Designing a minibinder against a Hymenobacter protein

The binder covers a stretch of strands and neighbouring loops on its target, a dinitrogenase iron-molybdenum cofactor biosynthesis domain-containing protein from Hymenobacter. This surface includes the target's N-terminus, several aromatic side chains and a scattering of acidic ones. Every structure and binding outcome described here is computed, and none is measured.

Target sequence: MQALILVTGQSNLLSRFRTILQIRFSTATIAEYGNPGEFVVQFSGHHQLFVEYYGQNLADWDDDEVAFIKSALPTAQHVYSLGYRGIEFAKQAIISLANSVEMIVDNDCGTLLTGADFVRKVLAEPNWYWFDDL

Starting binder, 77 residues: NGPKYTTTDLLITLDEEIKVNVIVEVDGKEVKEVNTKRKEFYVVFRFRKESKTLRLTIKDEYGNIKIIDAPLSLFKN

The binder meets this surface mainly with its first, third and fourth strands. Each trial applies one or more swaps to the parent sequence, meaning the best design so far, and is compared with it.

Trial 1. Binder D9, in the first strand, lies against target M1 and forms a salt bridge with target R85. What does D9A do?

Result: The swap is expected to enhance affinity and is carried forward. A9 gives up the salt bridge and rests on target F50, while binder N1 gains contact with target L134. A small nonpolar group probably suits this spot beside an aromatic ring better than a carboxylate, which is costly to strip of water.

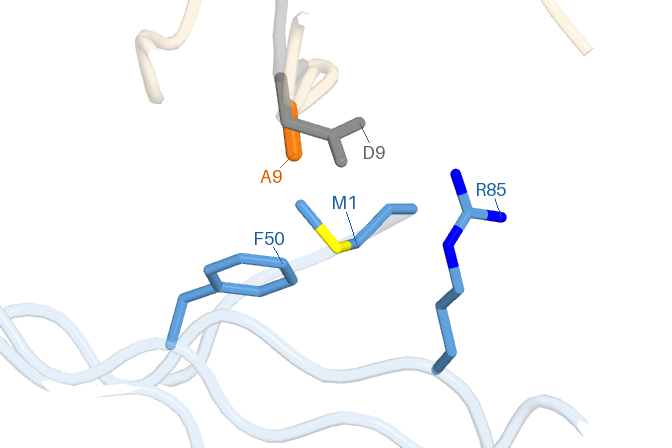
D9A beside target M1, F50 and R85, with the old side chain in gray, the new one in orange and target residues in blue. Only one of the repeated predictions is pictured each time, with dashes for its possible hydrogen bonds; some don't hold up in repeat predictions, and the text doesn't count them.

Trial 2. Binder A9 touches target F50. How does A9L compare?

Result: It scores far below the parent sequence, and the binder can no longer be placed reliably on the target. Leucine is nonpolar like alanine, so the likely trouble is too little room for its branched side chain.

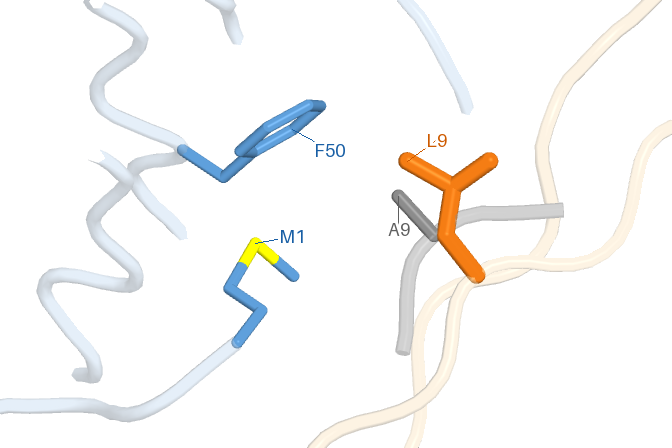
A9L with target M1 and F50.

Trial 3. In the binder's loops, P3 nestles against target Q2, C109, F131 and L134, while R38 touches target Y33 and E32, forming a salt bridge with the latter. What follows from P3I/R38K?

Result: The variant is less likely to bind, by the model. I3 only grazes target D108, and K38 hardly reaches E32 and Y33. Binder N1 leaves target L134, although binder Y42 gains a hydrogen bond to target Q48. Proline's compact ring may fit its niche better than isoleucine, but either swap could be responsible.

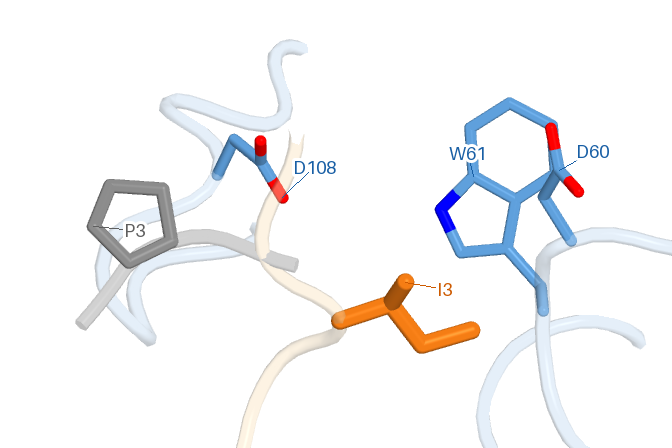
P3I with target D60, W61 and D108, the old binder laid onto the new pose.

Trial 4. Binder A9 meets target F50, and binder V44, in the fourth strand, sits against target Y33, F50 and E52. What is the effect of A9E/V44A?

Result: The pair is expected to reduce affinity greatly, and no dependable bound arrangement emerges. Glutamate plausibly crowds position 9 with a charged group, while alanine at 44 would cover less of the aromatic patch.

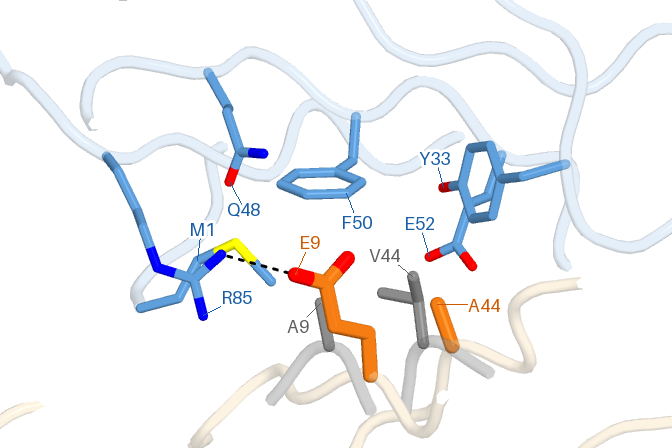
A9E/V44A among target M1, Y33, Q48, F50, E52 and R85.

Trial 5. Binder P3 contacts target Q2, C109, F131 and L134. Binder R46, in the fourth strand, lies along target I5 and Y54 and pairs its charge with target D60. How does P3V/R46V fare?

Result: It scores far below the parent sequence, with its position on the target left uncertain. Valine has neither arginine's reach and charge nor proline's backbone constraint, and either loss could matter.

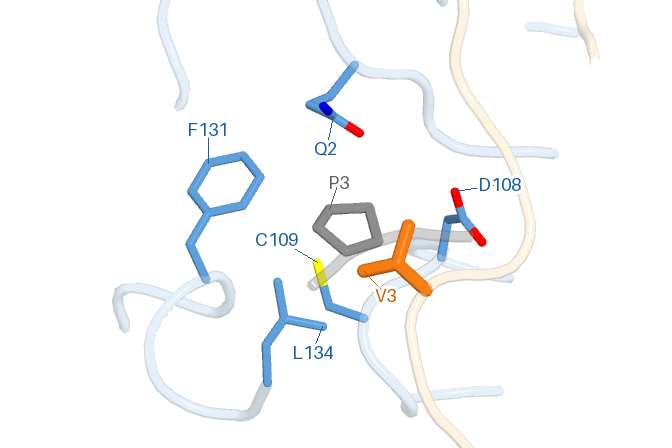
P3V with target Q2, D108, C109, F131 and L134.

Trial 6. Binder T7, in the first strand, shares a backbone hydrogen bond with target M1 and touches both M1 and Q2, while binder A9 rests on target F50. What happens with T7L/A9P?

Result: These swaps are expected to reduce affinity. L7 keeps its hold on M1 but loses Q2, and P9 touches M1 and F50. Packing also lapses between binder Y5 and target D108, and between binder R46 and target I5. Proline may distort the strand, or leucine's bulk may shift it.

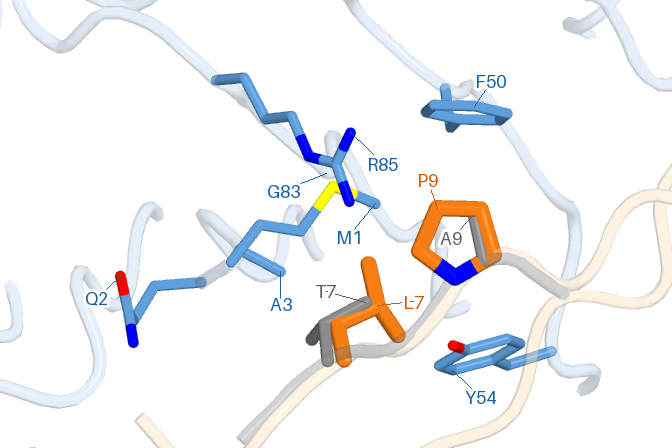
T7L/A9P with target M1, Q2, A3, F50, Y54, G83 and R85.

Trial 7. Binder P3 sits among target Q2, C109, F131 and L134. Binder Y5, in the first strand, lies against target D60 and D108, hydrogen bonds to D60, and has backbone hydrogen bonds with Q2 and D108. What does P3F/Y5L do?

Result: By the model, the variant is much less likely to bind, and no trustworthy complex is predicted. Phenylalanine may overfill the proline's niche, and the leucine side chain offers no hydrogen bond to the nearby aspartates. The two effects cannot be separated.

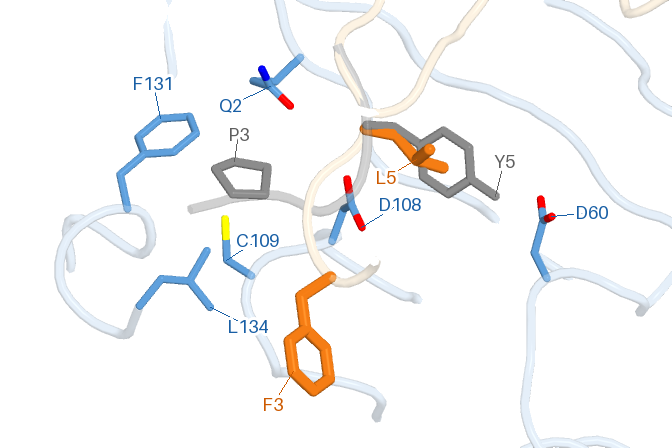
P3F/Y5L laid onto the earlier design's pose, with target Q2, D60, D108, C109, F131 and L134.

Trial 8. Binder Y5 lies by target D60 and D108, hydrogen bonding to D60, and binder R38 touches target Y33 and forms a salt bridge with target E32. How does Y5H/R38L compare?

Result: It scores above the parent sequence, and both swaps are kept. H5 still touches both aspartates but directs its hydrogen bond to D108. L38 retains Y33 without the salt bridge. Binder K4 gains a backbone pairing with target D108, binder T36 meets target G34, and binder Y42 hydrogen bonds to target Q48, while binder N1 leaves target L134. The smaller polar ring may let the chain settle closer to D108, though leucine against tyrosine could also contribute.

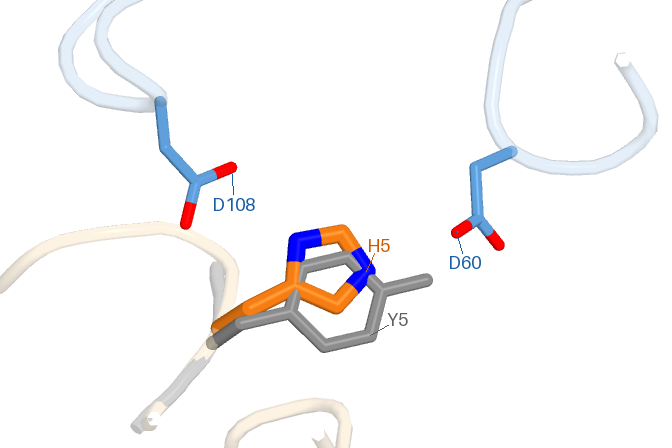
Y5H with target D60 and D108.

Trial 9. Binder K32, in the third strand, forms salt bridges with target E38 and E52. Binder R46 lies on target I5 and Y54 and now pairs with target D108. What follows from K32I/R46K?

Result: The swaps are expected to reduce affinity sharply. I32 touches target Y54 in place of the glutamates. K46 keeps Y54, loses I5 and pairs with target D60, and binder T36 parts from target G34. Removing the positive charge beside the glutamates is a likely cause, though this trial does not isolate it.

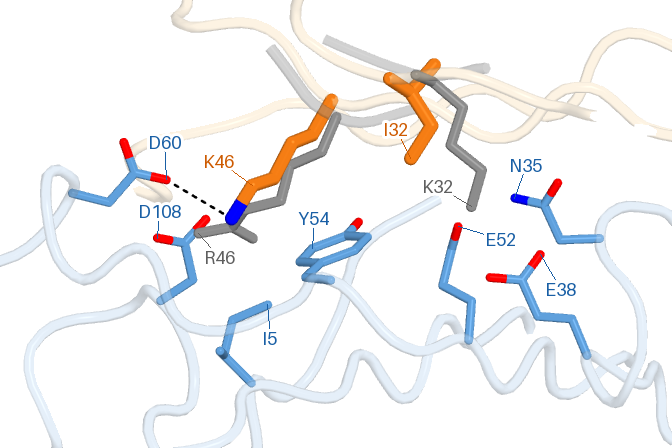
K32I/R46K with target I5, N35, E38, E52, Y54, D60 and D108.

Trial 10. In the binder's fourth strand, F41 only brushes target Y33 and G34, while R46 contacts target I5, Y54 and D108. What is the effect of F41Y/R46L?

Result: This design scores far below the parent sequence. Y41 stays peripheral. L46 keeps I5 and Y54 and adds a backbone hydrogen bond with Y54, but forms no salt bridge. Binder K4, H5 and K32 gain contacts, yet binder A9 and Y42 both lose target F50, and Y42 loses its bond to target Q48. The missing charge at 46 may let the binder shift away from F50, although a role for F41Y remains possible.

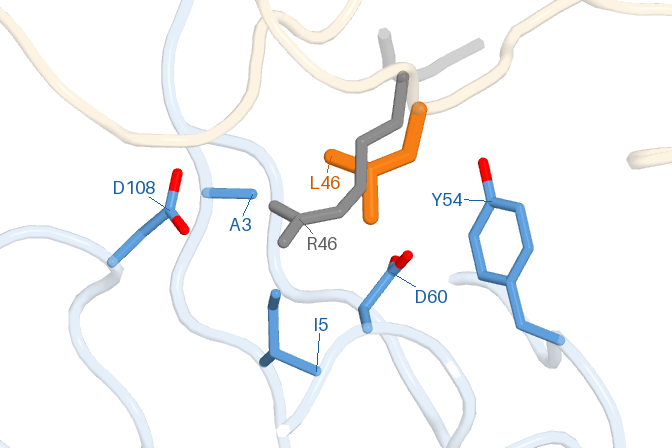
R46L with target A3, I5, Y54, D60 and D108.

Trial 11. Binder K32 pairs with target E38 and E52, and binder L38 leans on target Y33. How does K32D/L38Y fare?

Result: The model makes binding much less likely and finds no convincing placement. Aspartate would face the target's glutamates with a like charge, so repulsion is a reasonable inference. The larger residue at 38 may add to the cost.

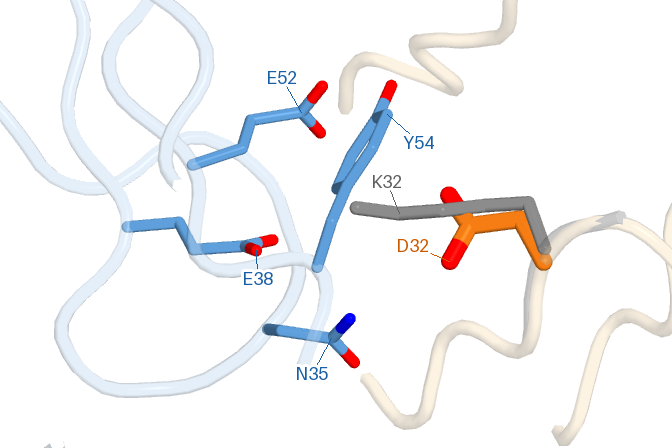
K32D laid onto the earlier design's pose, with target N35, E38, E52 and Y54.

Trial 12. Binder A9 presents its methyl group to target F50. What does A9M do?

Result: It is expected to reduce affinity greatly. M9 still touches F50, but binder P3 loses target C109 and F131, and binder Y42 loses its hydrogen bond to target Q48. Together with A9L, this suggests that even a flexible large side chain here pushes the binder out of its seat.

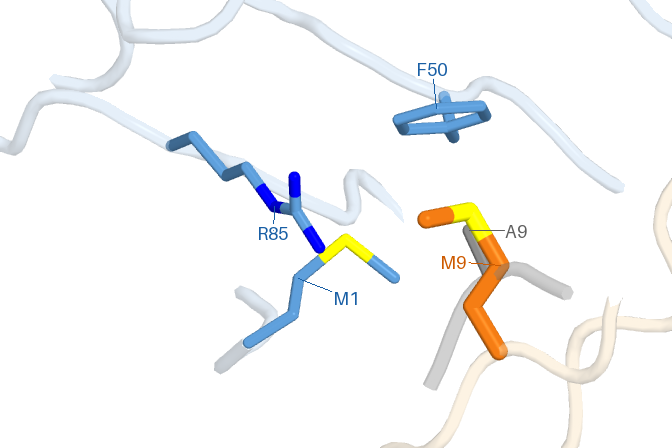
A9M with target M1, F50 and R85.

Trial 13. Binder E33, in the third strand, makes a backbone hydrogen bond with target N35. What happens with E33D?

Result: It scores about level with the parent sequence, which is retained. D33 makes the same bond. Shortening the side chain probably matters little because the contact runs through the backbone and the charge is unchanged.

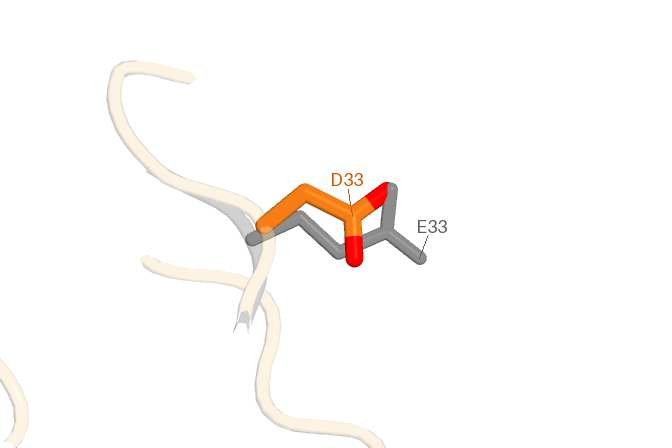
E33D, with no target residue close enough to be drawn.

Trial 14. Binder K4, in a loop, pairs backbone to backbone with target D108. Binder R46 touches target I5 and Y54 and forms a salt bridge with D108. How does K4Y/R46K compare?

Result: Predicted affinity is essentially unchanged, and neither swap is kept. Y4 preserves the backbone bond and adds contact with target D108, C109 and L134. K46 again keeps Y54, loses I5 and pairs with target D60. Lysine may be an adequate substitute, which would point to K32I in trial 9, or the new tyrosine contacts may offset a loss at 46.

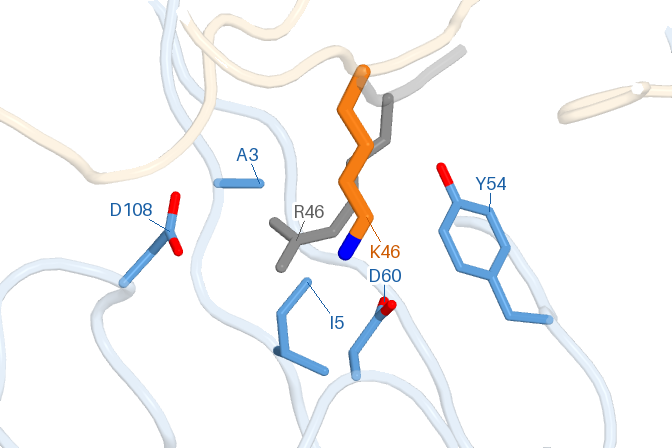
R46K with target A3, I5, Y54, D60 and D108.

Trial 15. Binder L38 touches target Y33, and binder V44 sits against target Y33, F50 and E52. What follows from L38H/V44I?

Result: The variant is far less likely to bind, by the model. Both new residues keep the same partners, and only the contact of binder P3 with target C109 is lost. The contacts do not explain so large a drop.

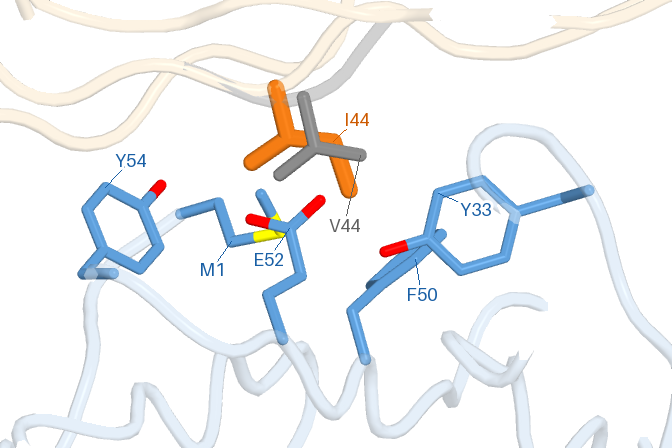
V44I with target M1, Y33, F50, E52 and Y54.

Trial 16. In the binder's first strand, T6 makes only glancing contact with target M1 and Q2, while T7 lies against M1 and pairs with its backbone. What is the effect of T6S/T7V?

Result: The pair is expected to enhance affinity and joins the parent sequence. S6 remains marginal, while V7 keeps the M1 contacts and also reaches Q2. Binder K4 still hydrogen bonds to target D108, though no longer backbone to backbone. Valine has threonine's shape without the hydroxyl and favors strands, so it may sit better against methionine, but S6 could share the credit.

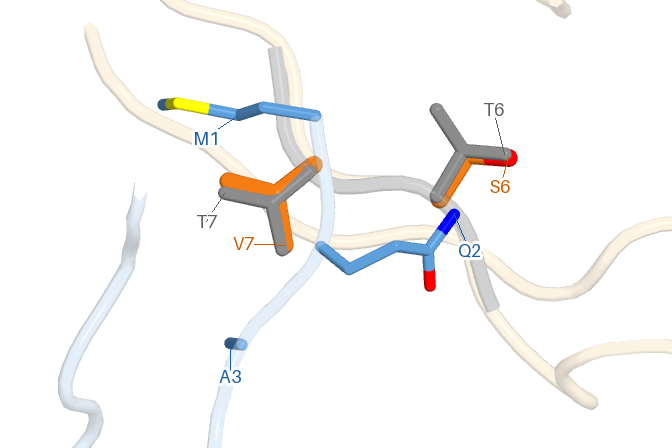
T6S/T7V with target M1, Q2 and A3.

Trial 17. Binder V24, in the second strand, and binder F47, in the fourth, make no lasting contact with the target. How does V24A/F47Y fare?

Result: It scores above the parent sequence, and both swaps are kept. Neither new residue engages the target consistently, but binder N77 gains a hydrogen bond to target R85. An adjustment within the binder's fold is possible, though the contacts at the swapped positions offer no explanation.

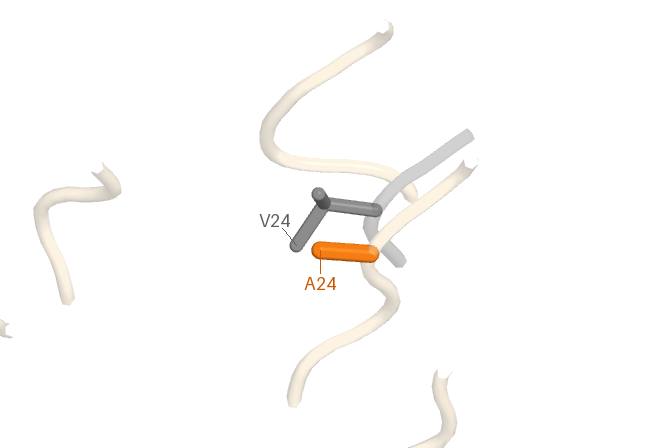
V24A, with no target residue near enough to be drawn.

The best design overall comes from trial 17 and carries Y5H/T6S/T7V/D9A/V24A/R38L/F47Y. It scores far above the starting binder, and its interface is predicted with confidence.

Final binder: NGPKHSVTALLITLDEEIKVNVIAEVDGKEVKEVNTKLKEFYVVFRYRKESKTLRLTIKDEYGNIKIIDAPLSLFKN

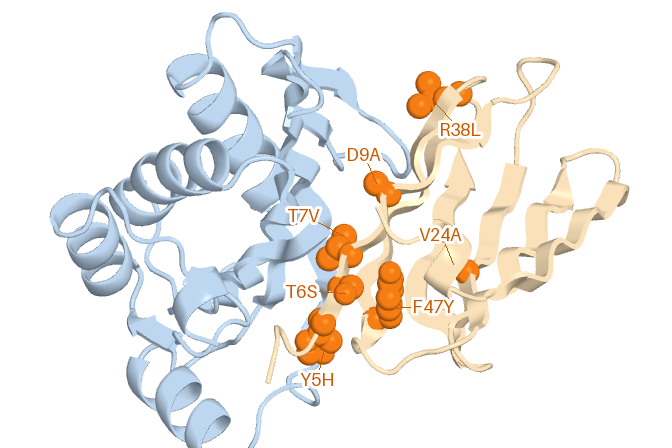
The whole final complex, with the target in pale blue, the binder in pale orange and the side chains that differ from the start as orange spheres.

Against this target, the predictions favor a binder aligned by backbone hydrogen bonds: binder V7 with target M1, binder Y42 with target Y33, binder K4 and H5 with target D108, and binder E33 and N35 with target N35. Over target Y33 and F50 they favor closely fitted, largely nonpolar side chains, supplied by binder A9, L38, Y42 and V44. The clearest preference, established by single swaps, is for alanine at binder position 9 over aspartate, leucine or methionine.

The remaining preferences rest on paired swaps and are less certain. The predictions favor positive charge at binder position 32, facing target E38 and E52, and at 46, facing target D60 and D108. They also favor proline at binder position 3 against target C109, F131 and L134, a hydrogen-bonding ring such as histidine at 5, and valine at 7 and 44. They disfavor bulk or negative charge at 9, a neutral or acidic residue at 32, an uncharged one at 46, and replacement of the proline at 3.